# Mutating a nanobody against a YCII-related protein

The target is a YCII-related domain-containing protein from Micromonospora, possibly just one domain of it: MRFILLKWLDGSGLPDISGWSVADIQRHSSYMDDVNRTIEATGELVSAHELAHPQQAIVVRADGSAPEVDALPAPGRHALAAYWLIDCTDHQRATEIATIISAAPGASALPLNHPIEVRPIMSWSTPMVDALPDWF

The starting binder is a 114-residue nanobody (VHH): QVQLVESGGGLVQVGGSLRLSCVVSGSISSNYVLGWYRQAPGKRREMVADIWPGGTTFYAGSVKGRFTISRDNAKKTSYLQMNNVKPEDTGVYYCRLRDYYDYWGQGTQVTVSS

Here is the predicted structure of the unmutated complex.
């Protein structure tokens, strides 16, 4: 089964790393690399990416308006920081993987406990027409 | 100074069971990953199992369902329960600890015989 794991920036926009030492930043980066390598080694990682700073986001609408630049952060618009696309047994397994991502070390090696959204990916055999009434 | 000491290796018959232990000594952070790796003669060292803080586990496909990794944080100890062992499980088993730095034990021999 495929799941997407989503790390959102909160309403502040950027992660607050102002209290982090150089060692804290390096520890966090090394931990996240280790997470990705571990999930890859078991065949459970499809892809994972960190996204550029939200200020680089452009919002486009097909209503003739110009693209919105510098559109994030904004009230009611949470910016995505990173995602993991995984292929694993079930929702419980996806939650177990998300737990180690959430627990990434921050200042003084303390776990951040960042919220990680876990969402199953719909198969191509599920018609989009059946899903549209629930989205709108 | 961090040291890892493996124990519990030895001779085991095909289909049998063996339990490996790794005791960690020295000063380490509280947020570390414990793992087991193995090396057969003429082969590269390969991952067997990892256990992350909070208990999330990862297994190589060749051992999944037969081996179980666990940890006792109070004793700073990792365990590898090896069930239904096969000839291809023969090798030197190394304990590994990661907490930003990478630490290895000296290894313990496991030999599976018929």
């Amino acid at each position: 089964m495929r799941f997407i794991l989503l790390k959102w920036l909160d309403g502040s926009g950027l992660p607050d790393i102002s209290g982090w030492s150089v060692a804290d930043i390096q520890r966090h980066s090394s931990y996240m690399d280790d997470v990705n390598r571990t999930i890859e080694a078991t065949g459970e990682l499809v892809s994972a990416h960190e996204l550029a700073h939200p200020q680089q986001a452009i919002v486009v609408r097909a209503d003739g308006s110009a693209p919105e630049v510098d559109a994030l952060p904004a009230p009611g618009r949470h910016a995505l920081a990173a995602y993991w696309l995984i292929d694993c047994t079930d929702h419980q397994r996806a939650t177990e993987i998300a737990t180690i991502i959430s627990a990434a070390p921050g200042a003084s090696a303390l776990p951040l406990n960042h919220p990680i959204e876990v969402r199953p990916i719909m198969s191509w055999s599920t018609p989009m027409v059946d899903a549209l009434p629930d989205w709108f | 100074q961090v040291q890892l000491v493996e124990s519990g290796g030895g001779l085991v018959q095909v289909g049998g069971s063996l339990r490996l232990s790794c005791v960690v000594s020295g000063s380490i952070s509280s947020n570390y990953v414990l793992g087991w790796y193995r090396q057969a003669p003429g082969k590269r060292r390969e991952m067997v199992a990892d256990i992350w803080p909070g208990g999330t586990t990862f297994y190589a496909g060749s051992v999944k369902g037969r081996f179980t990794i666990s940890r006792d944080n109070a004793k700073k100890t990792s365990y590898l329960q090896m069930n239904n062992v096969k000839p291809e499980d023969t090798g030197v088993y190394y304990c590994r600890l990661r907490d930003y730095y990478d630490y290895w034990g000296q290894g313990t021999q496991v030999t599976v015989s018929s």

The site is a largely helical face of the target. From the binder's CDR2 loop, W52 lies against target Y31, D34, V35, T38 and I100, with F58 and T56 also packing nearby. From CDR3, R98 forms a salt bridge with target D34, and Y100 reaches target Q26, R27 and S30.

All structures and binding effects here are computed rather than measured, so they may be mistaken. Residues are numbered sequentially along each chain, not by an antibody scheme. Every mutation is in the binder, and each mutant is compared with the current lead, the best design so far.

## CDR2 and the helical face

Q: Would swapping the starting design for the T56H mutant improve our predicted hit against the target?

A: No, it is a large predicted setback. T56 hydrogen-bonds to the backbone of target E96 and packs against target E96 and I100. With histidine, no reliable binding pose emerges, perhaps because a broad, polar ring fits poorly against this helix.

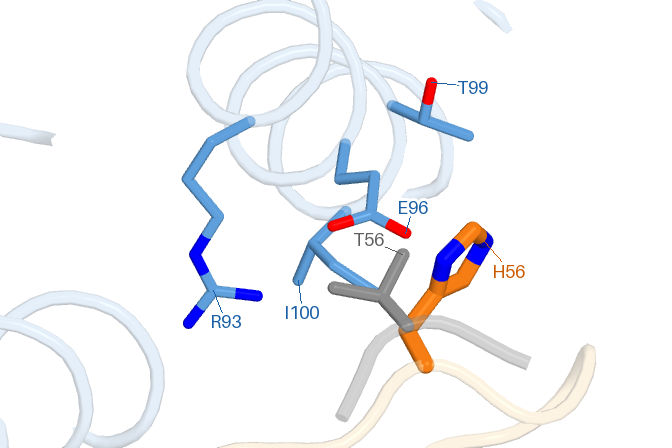
T56H beside target R93, E96, T99 and I100, with the old side chain gray, the new one orange and target residues blue. The close-ups each come from a single predicted structure, whose polar contacts are dashed; the text counts only contacts that most of the models share.

Q: What does F58S do to the modelled strength of the complex?

A: It weakens it greatly in the model. F58 nestles among target T38, I39, T42, R93, I97 and I100, and the mutant has no convincing pose. Small, polar serine would probably leave this mostly hydrophobic hollow unfilled.

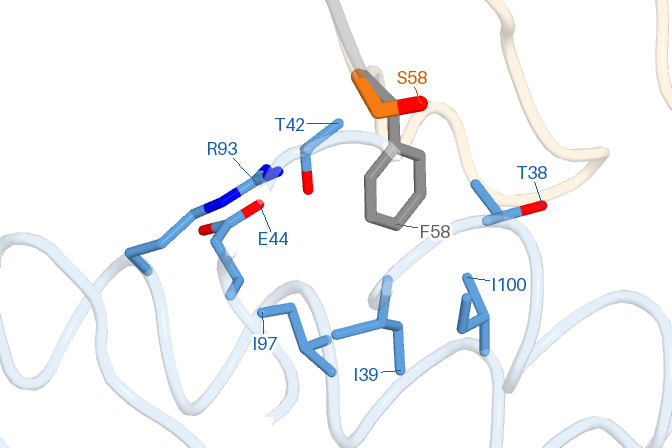
F58S, overlaid on the lead's pose, among target T38, I39, T42, R93, I97 and I100.

Q: Predicted gain, loss or no change from T57S?

A: A large predicted loss, with no dependable placement on the target. T57 hydrogen-bonds to target R93 through its backbone, which serine shares, so the contacts do not explain why removing a methyl group costs so much.

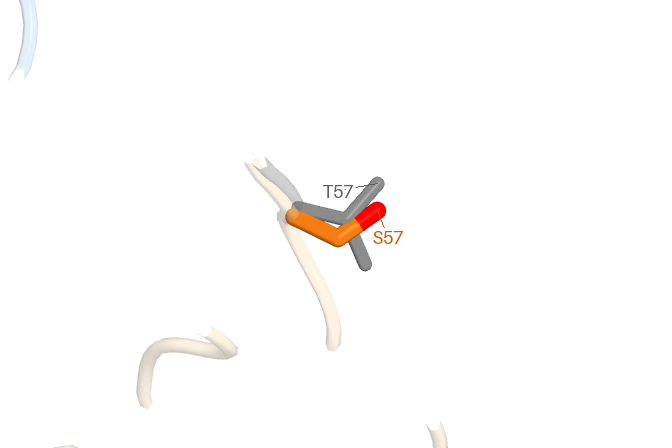
T57S, overlaid on the lead's pose, with no target residue close enough to draw.

Q: Would a mutant combining D50F, T57R, F58I and Y100K be expected to bind better than the current lead?

A: No, it is predicted to be far worse, and its pose is uncertain. The mutations replace D50, which grazes target T38, along with T57 beside target R93 and the F58 ring. In CDR3, lysine replaces a tyrosine that hydrogen-bonds to target Q26, and could bring a positive charge near target R27. The blame cannot be assigned to any one change.

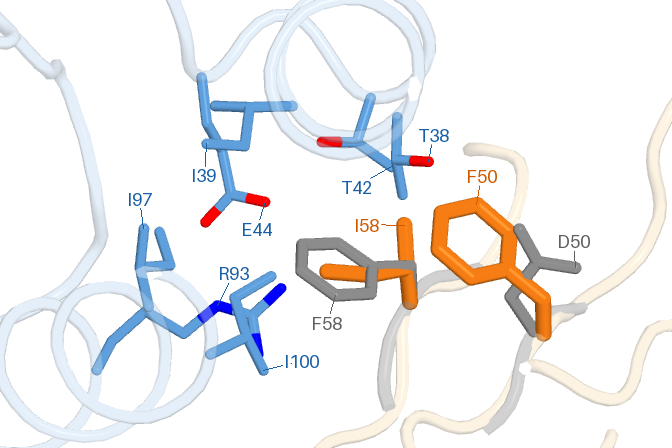
F58I and D50F, overlaid on the lead's pose, near target T38, T42, R93, I97 and I100.

Q: How does D50Y alone affect predicted binding?

A: It sharply weakens predicted binding, leaving no trustworthy pose. D50 only brushes target T38, so little direct contact is at stake. There may simply be too little room here for an aromatic ring.

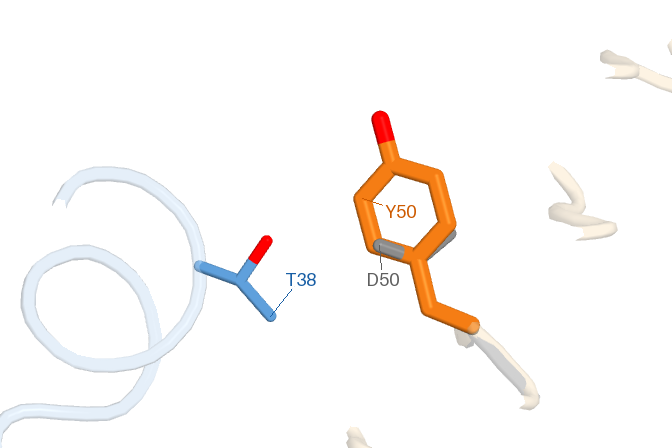
D50Y, overlaid on the lead's pose, next to target T38.

Q: Is T56I a computed gain, a loss or neither?

A: A large computed gain. Isoleucine gives up the hydrogen bond to the backbone of target E96, but keeps the packing against target E96 and I100 and adds target T99. Elsewhere, binder Y100 loses its hold on target Q26. A branched, nonpolar side chain seems to cover this helix surface well enough to outweigh both lost hydrogen bonds. The T56I mutant becomes the current lead.

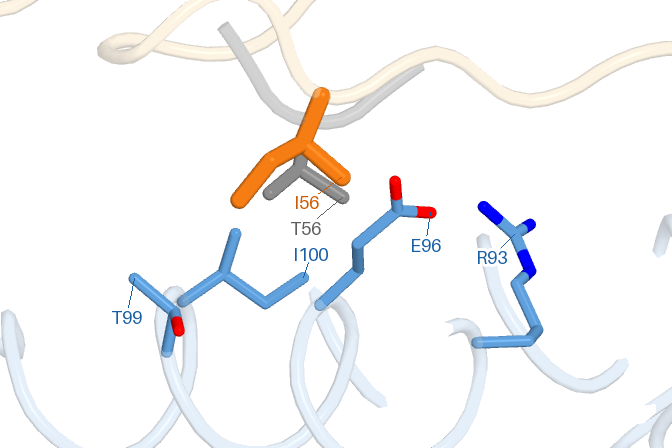
T56I beside target R93, E96, T99 and I100.

## Around target T38 and I100

Q: Would trading the current lead for the F58Y mutant improve the predicted interaction?

A: No, it is a severe setback in the prediction. F58 sits against target T38, T42, R93, I97 and I100, whereas tyrosine yields no settled pose. The only addition is a hydroxyl, which suggests that the hollow lacks either the space or a hydrogen-bond partner for it.

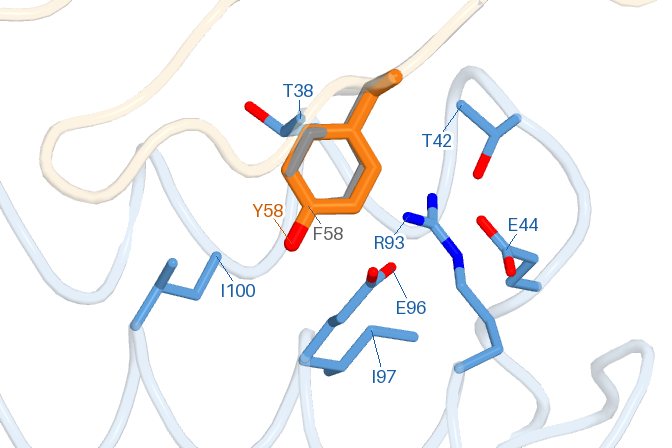
F58Y, overlaid on the lead's pose, among target T38, T42, R93, I97 and I100.

Q: What do N31S, D50T, F58P and R98H together do to the computed strength of the complex?

A: They reduce the computed strength drastically, and the mutant cannot be placed with confidence. Binder N31, in CDR1, and D50 make only glancing contact with target P111 and T38, respectively. However, proline removes the F58 ring, and histidine is shorter than R98 and mostly uncharged, so it is unlikely to keep the salt bridge to target D34. Either loss could matter, but this mutant does not separate them.

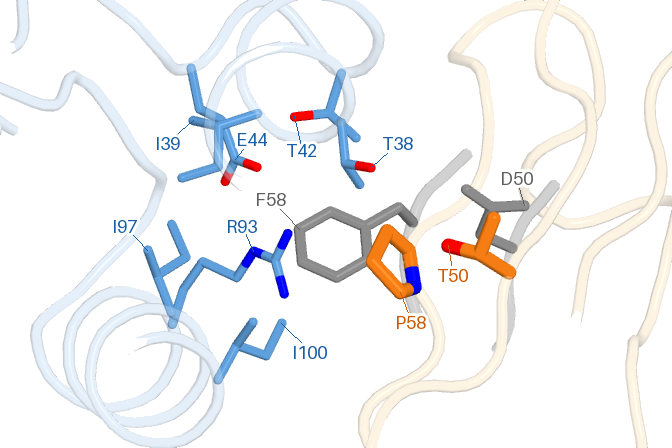
F58P and D50T near target T38, I39, T42, R93, I97 and I100.

Q: Gain, loss or no change in modelled binding from W52R?

A: A heavy modelled loss, with no clear pose. W52 spreads across target Y31, D34, V35, T38 and I100. Arginine might pair with target D34, but a flexible, charged chain is probably a poor substitute for a flat ring on this largely nonpolar patch.

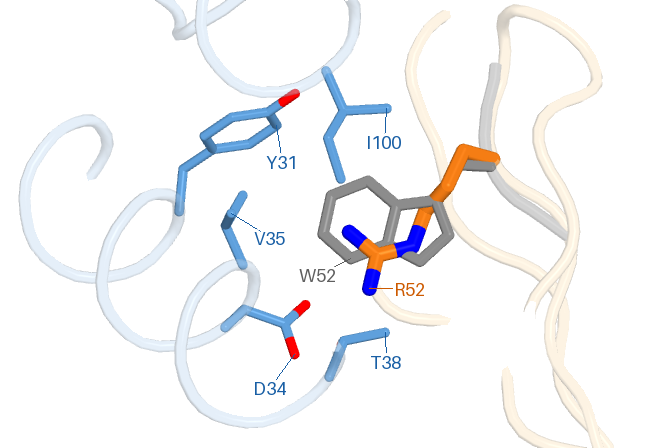
W52R, overlaid on the lead's pose, against target Y31, D34, V35, T38 and I100.

## The edges of the site

Q: Would the Y59W mutant give us a better predicted binder than the current lead?

A: No, it is a predicted setback. Tyrosine and tryptophan both just skim target T42, so the larger ring adds no useful contact. The contacts do not show why it does worse.

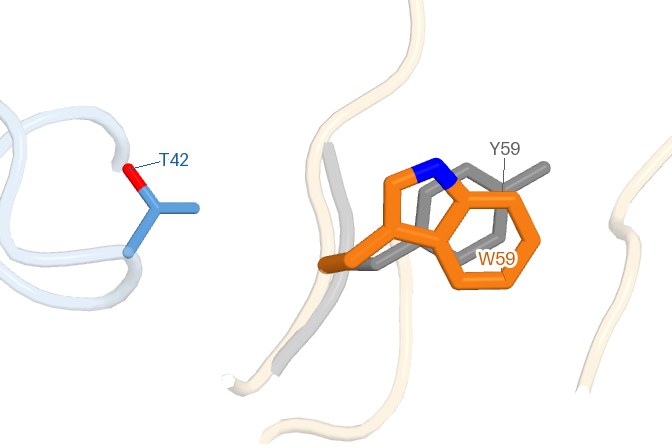
Y59W beside target T42.

Q: What happens to the predicted strength of the complex with P53M, T57P, Y59V and Y100E together?

A: It is predicted to strengthen. In CDR3, E100 trades tyrosine's packing on target R27 and S30 for a salt bridge with target R27. M53 lightly touches target Y31 and I100, where proline made no steady contact. P57 keeps the backbone hydrogen bond to target R93, evidently through its carbonyl, since proline has no amide hydrogen. V59 skims target T42 as tyrosine did.

Elsewhere, binder framework residue M47 gains contact with target A41, while binder I56 loses contact with target I100. The new charge pair and added nonpolar contact are plausible contributors, but no mutation can be credited individually. All four carry forward into the current lead.

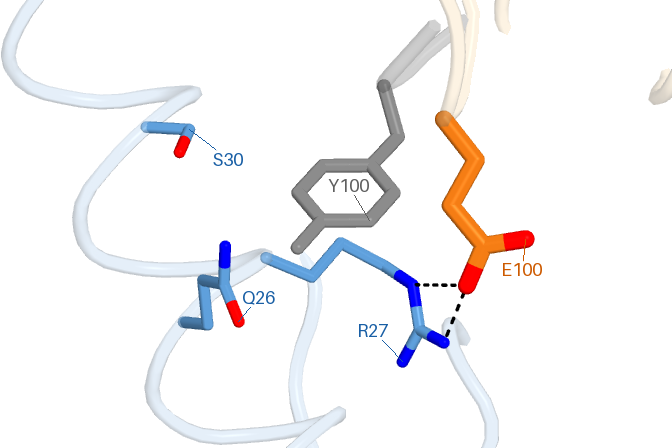
Y100E beside target Q26, R27 and S30.

## CDR2 against the target's helices

Q: Does F58L bring a predicted gain, a loss or no change?

A: A predicted loss. Leucine keeps the contacts with target T38, T42 and I100 but misses target R93 and I97. Its neighbours adjust: binder D50 packs against target T38, which binder W52 lets go, and binder I56 regains target I100. Leucine is hydrophobic, but apparently fills the hollow less completely than phenylalanine.

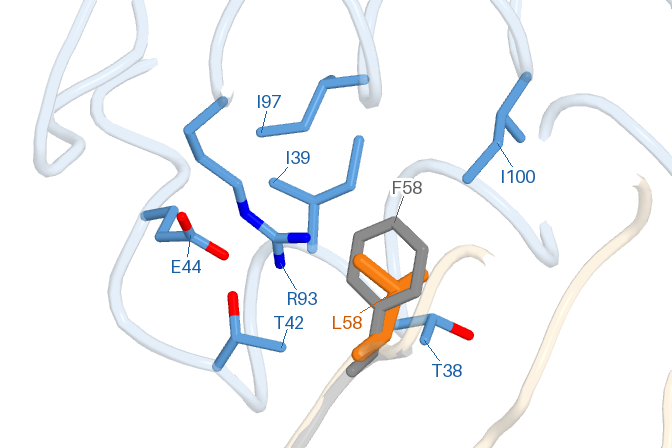
F58L among target T38, T42, R93, I97 and I100.

Q: Would replacing the current lead with the W52L mutant improve modelled binding?

A: No, it is a major modelled setback, and no credible pose remains. Leucine keeps the position nonpolar but probably cannot span target Y31, D34, V35, T38 and I100 as tryptophan does. Taken with W52R, this suggests that the ring's breadth and shape matter.

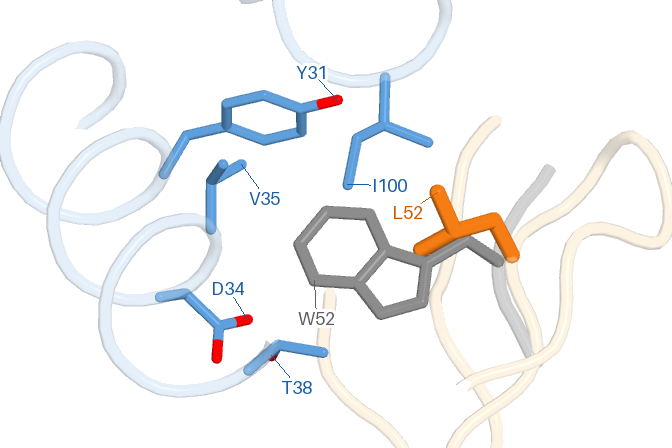
W52L, overlaid on the lead's pose, against target Y31, D34, V35, T38 and I100.

Q: What does F58I on its own do to the expected strength of the complex?

A: It is expected to weaken it greatly. The ring's packing on target T38, T42, R93, I97 and I100 gives way to an uncertain pose. Isoleucine is the same size as leucine, which kept a pose, but it branches closer to the backbone and may fit the hollow less well.

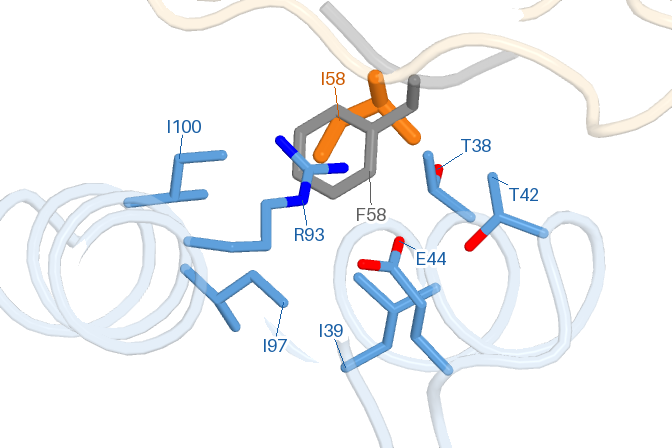
F58I among target T38, T42, R93, I97 and I100.

Q: Gain, loss or no change in the prediction from G55D?

A: A predicted gain. Neither glycine nor aspartate makes steady contact with the target, but binder M53 now packs against target A103. The effect may be indirect, with aspartate shifting or steadying the CDR2 loop, though the contacts cannot establish that. G55D joins the current lead.

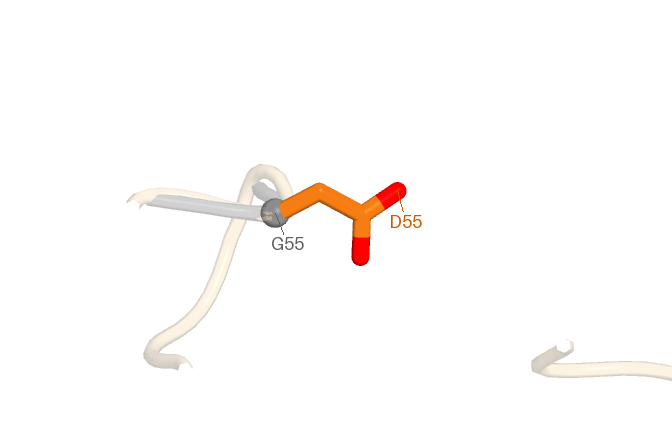
G55D, with no target residue close enough to draw.

Q: Would swapping the current lead for the I56T mutant improve our computed hit against the target?

A: No, it is a large computed setback. I56 packs against target E96 and T99, whereas threonine touches only target I100 and does not recover its original hydrogen bond. Binder M53 also loses target A103. This reversal supports the inference that position 56 benefits from isoleucine's extra nonpolar surface.

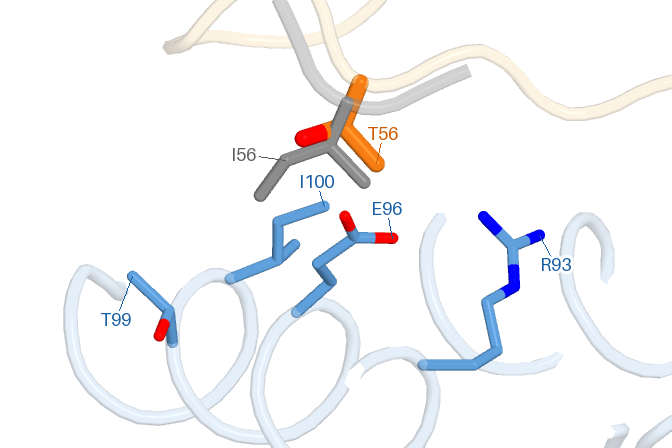
I56T beside target R93, E96, T99 and I100.

Q: With D55 now in place, what does W52L do to predicted binding?

A: It again weakens predicted binding severely, with no reliable pose. The altered loop evidently does not make up for losing tryptophan's coverage of target Y31, D34, V35, T38 and I100.

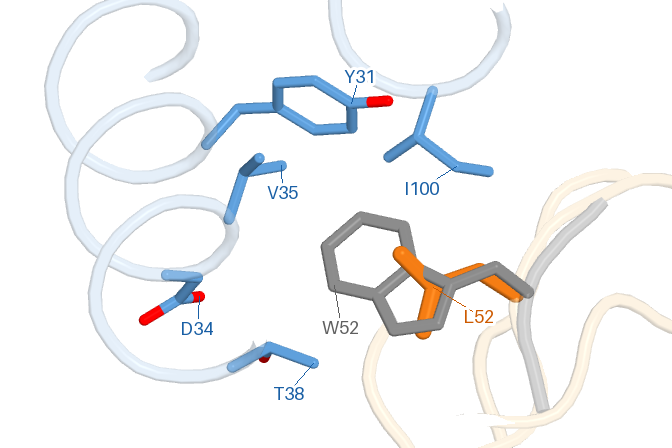
W52L against target Y31, D34, V35, T38 and I100.

## What this target wants from a binder

The best design overall carries P53M, G55D, T56I, T57P, Y59V and Y100E. It has a confidently modelled interface and is predicted to bind far better than the starting nanobody.

Its sequence is: QVQLVESGGGLVQVGGSLRLSCVVSGSISSNYVLGWYRQAPGKRREMVADIWMGDIPFVAGSVKGRFTISRDNAKKTSYLQMNNVKPEDTGVYYCRLRDEYDYWGQGTQVTVSS

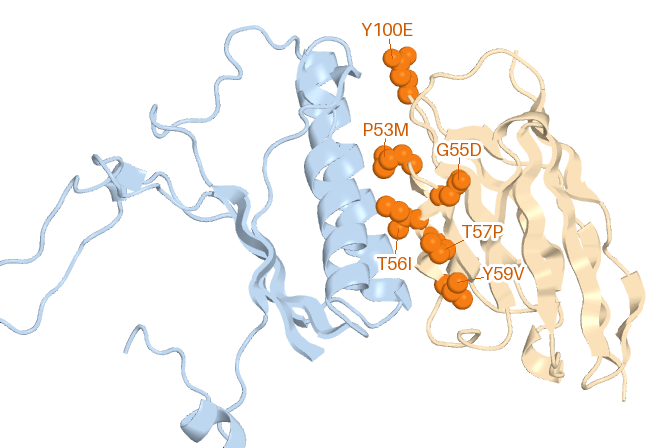
The whole final complex, with the target pale blue, the binder pale orange and side chains that differ from the start as orange spheres.

The predictions favor an interface built around two aromatic residues in the binder's CDR2. Position 52 wants tryptophan's broad ring across target Y31, D34, V35, T38 and I100. Position 58 wants phenylalanine among target T38, T42, R93, I97 and I100. Beside them, position 56 favors isoleucine, a branched, nonpolar side chain, against target E96 and T99.

Around this core, the favored design packs M53 against target Y31, I100 and A103, and M47 against target T38 and A41. The backbones of P57 and G61 hydrogen-bond to target R93 and A41, respectively, while D55 seems to help indirectly. R98 keeps its salt bridge to target D34 but is never tested alone. The salt bridge from binder E100 to target R27 is not among the final steady contacts, so it is less certain.

The predictions argue against replacing W52 or F58, even with other hydrophobic residues or a close relative such as tyrosine at 58. They also disfavor polar threonine or histidine at 56, serine at 57, and added aromatic bulk at 50 or 59.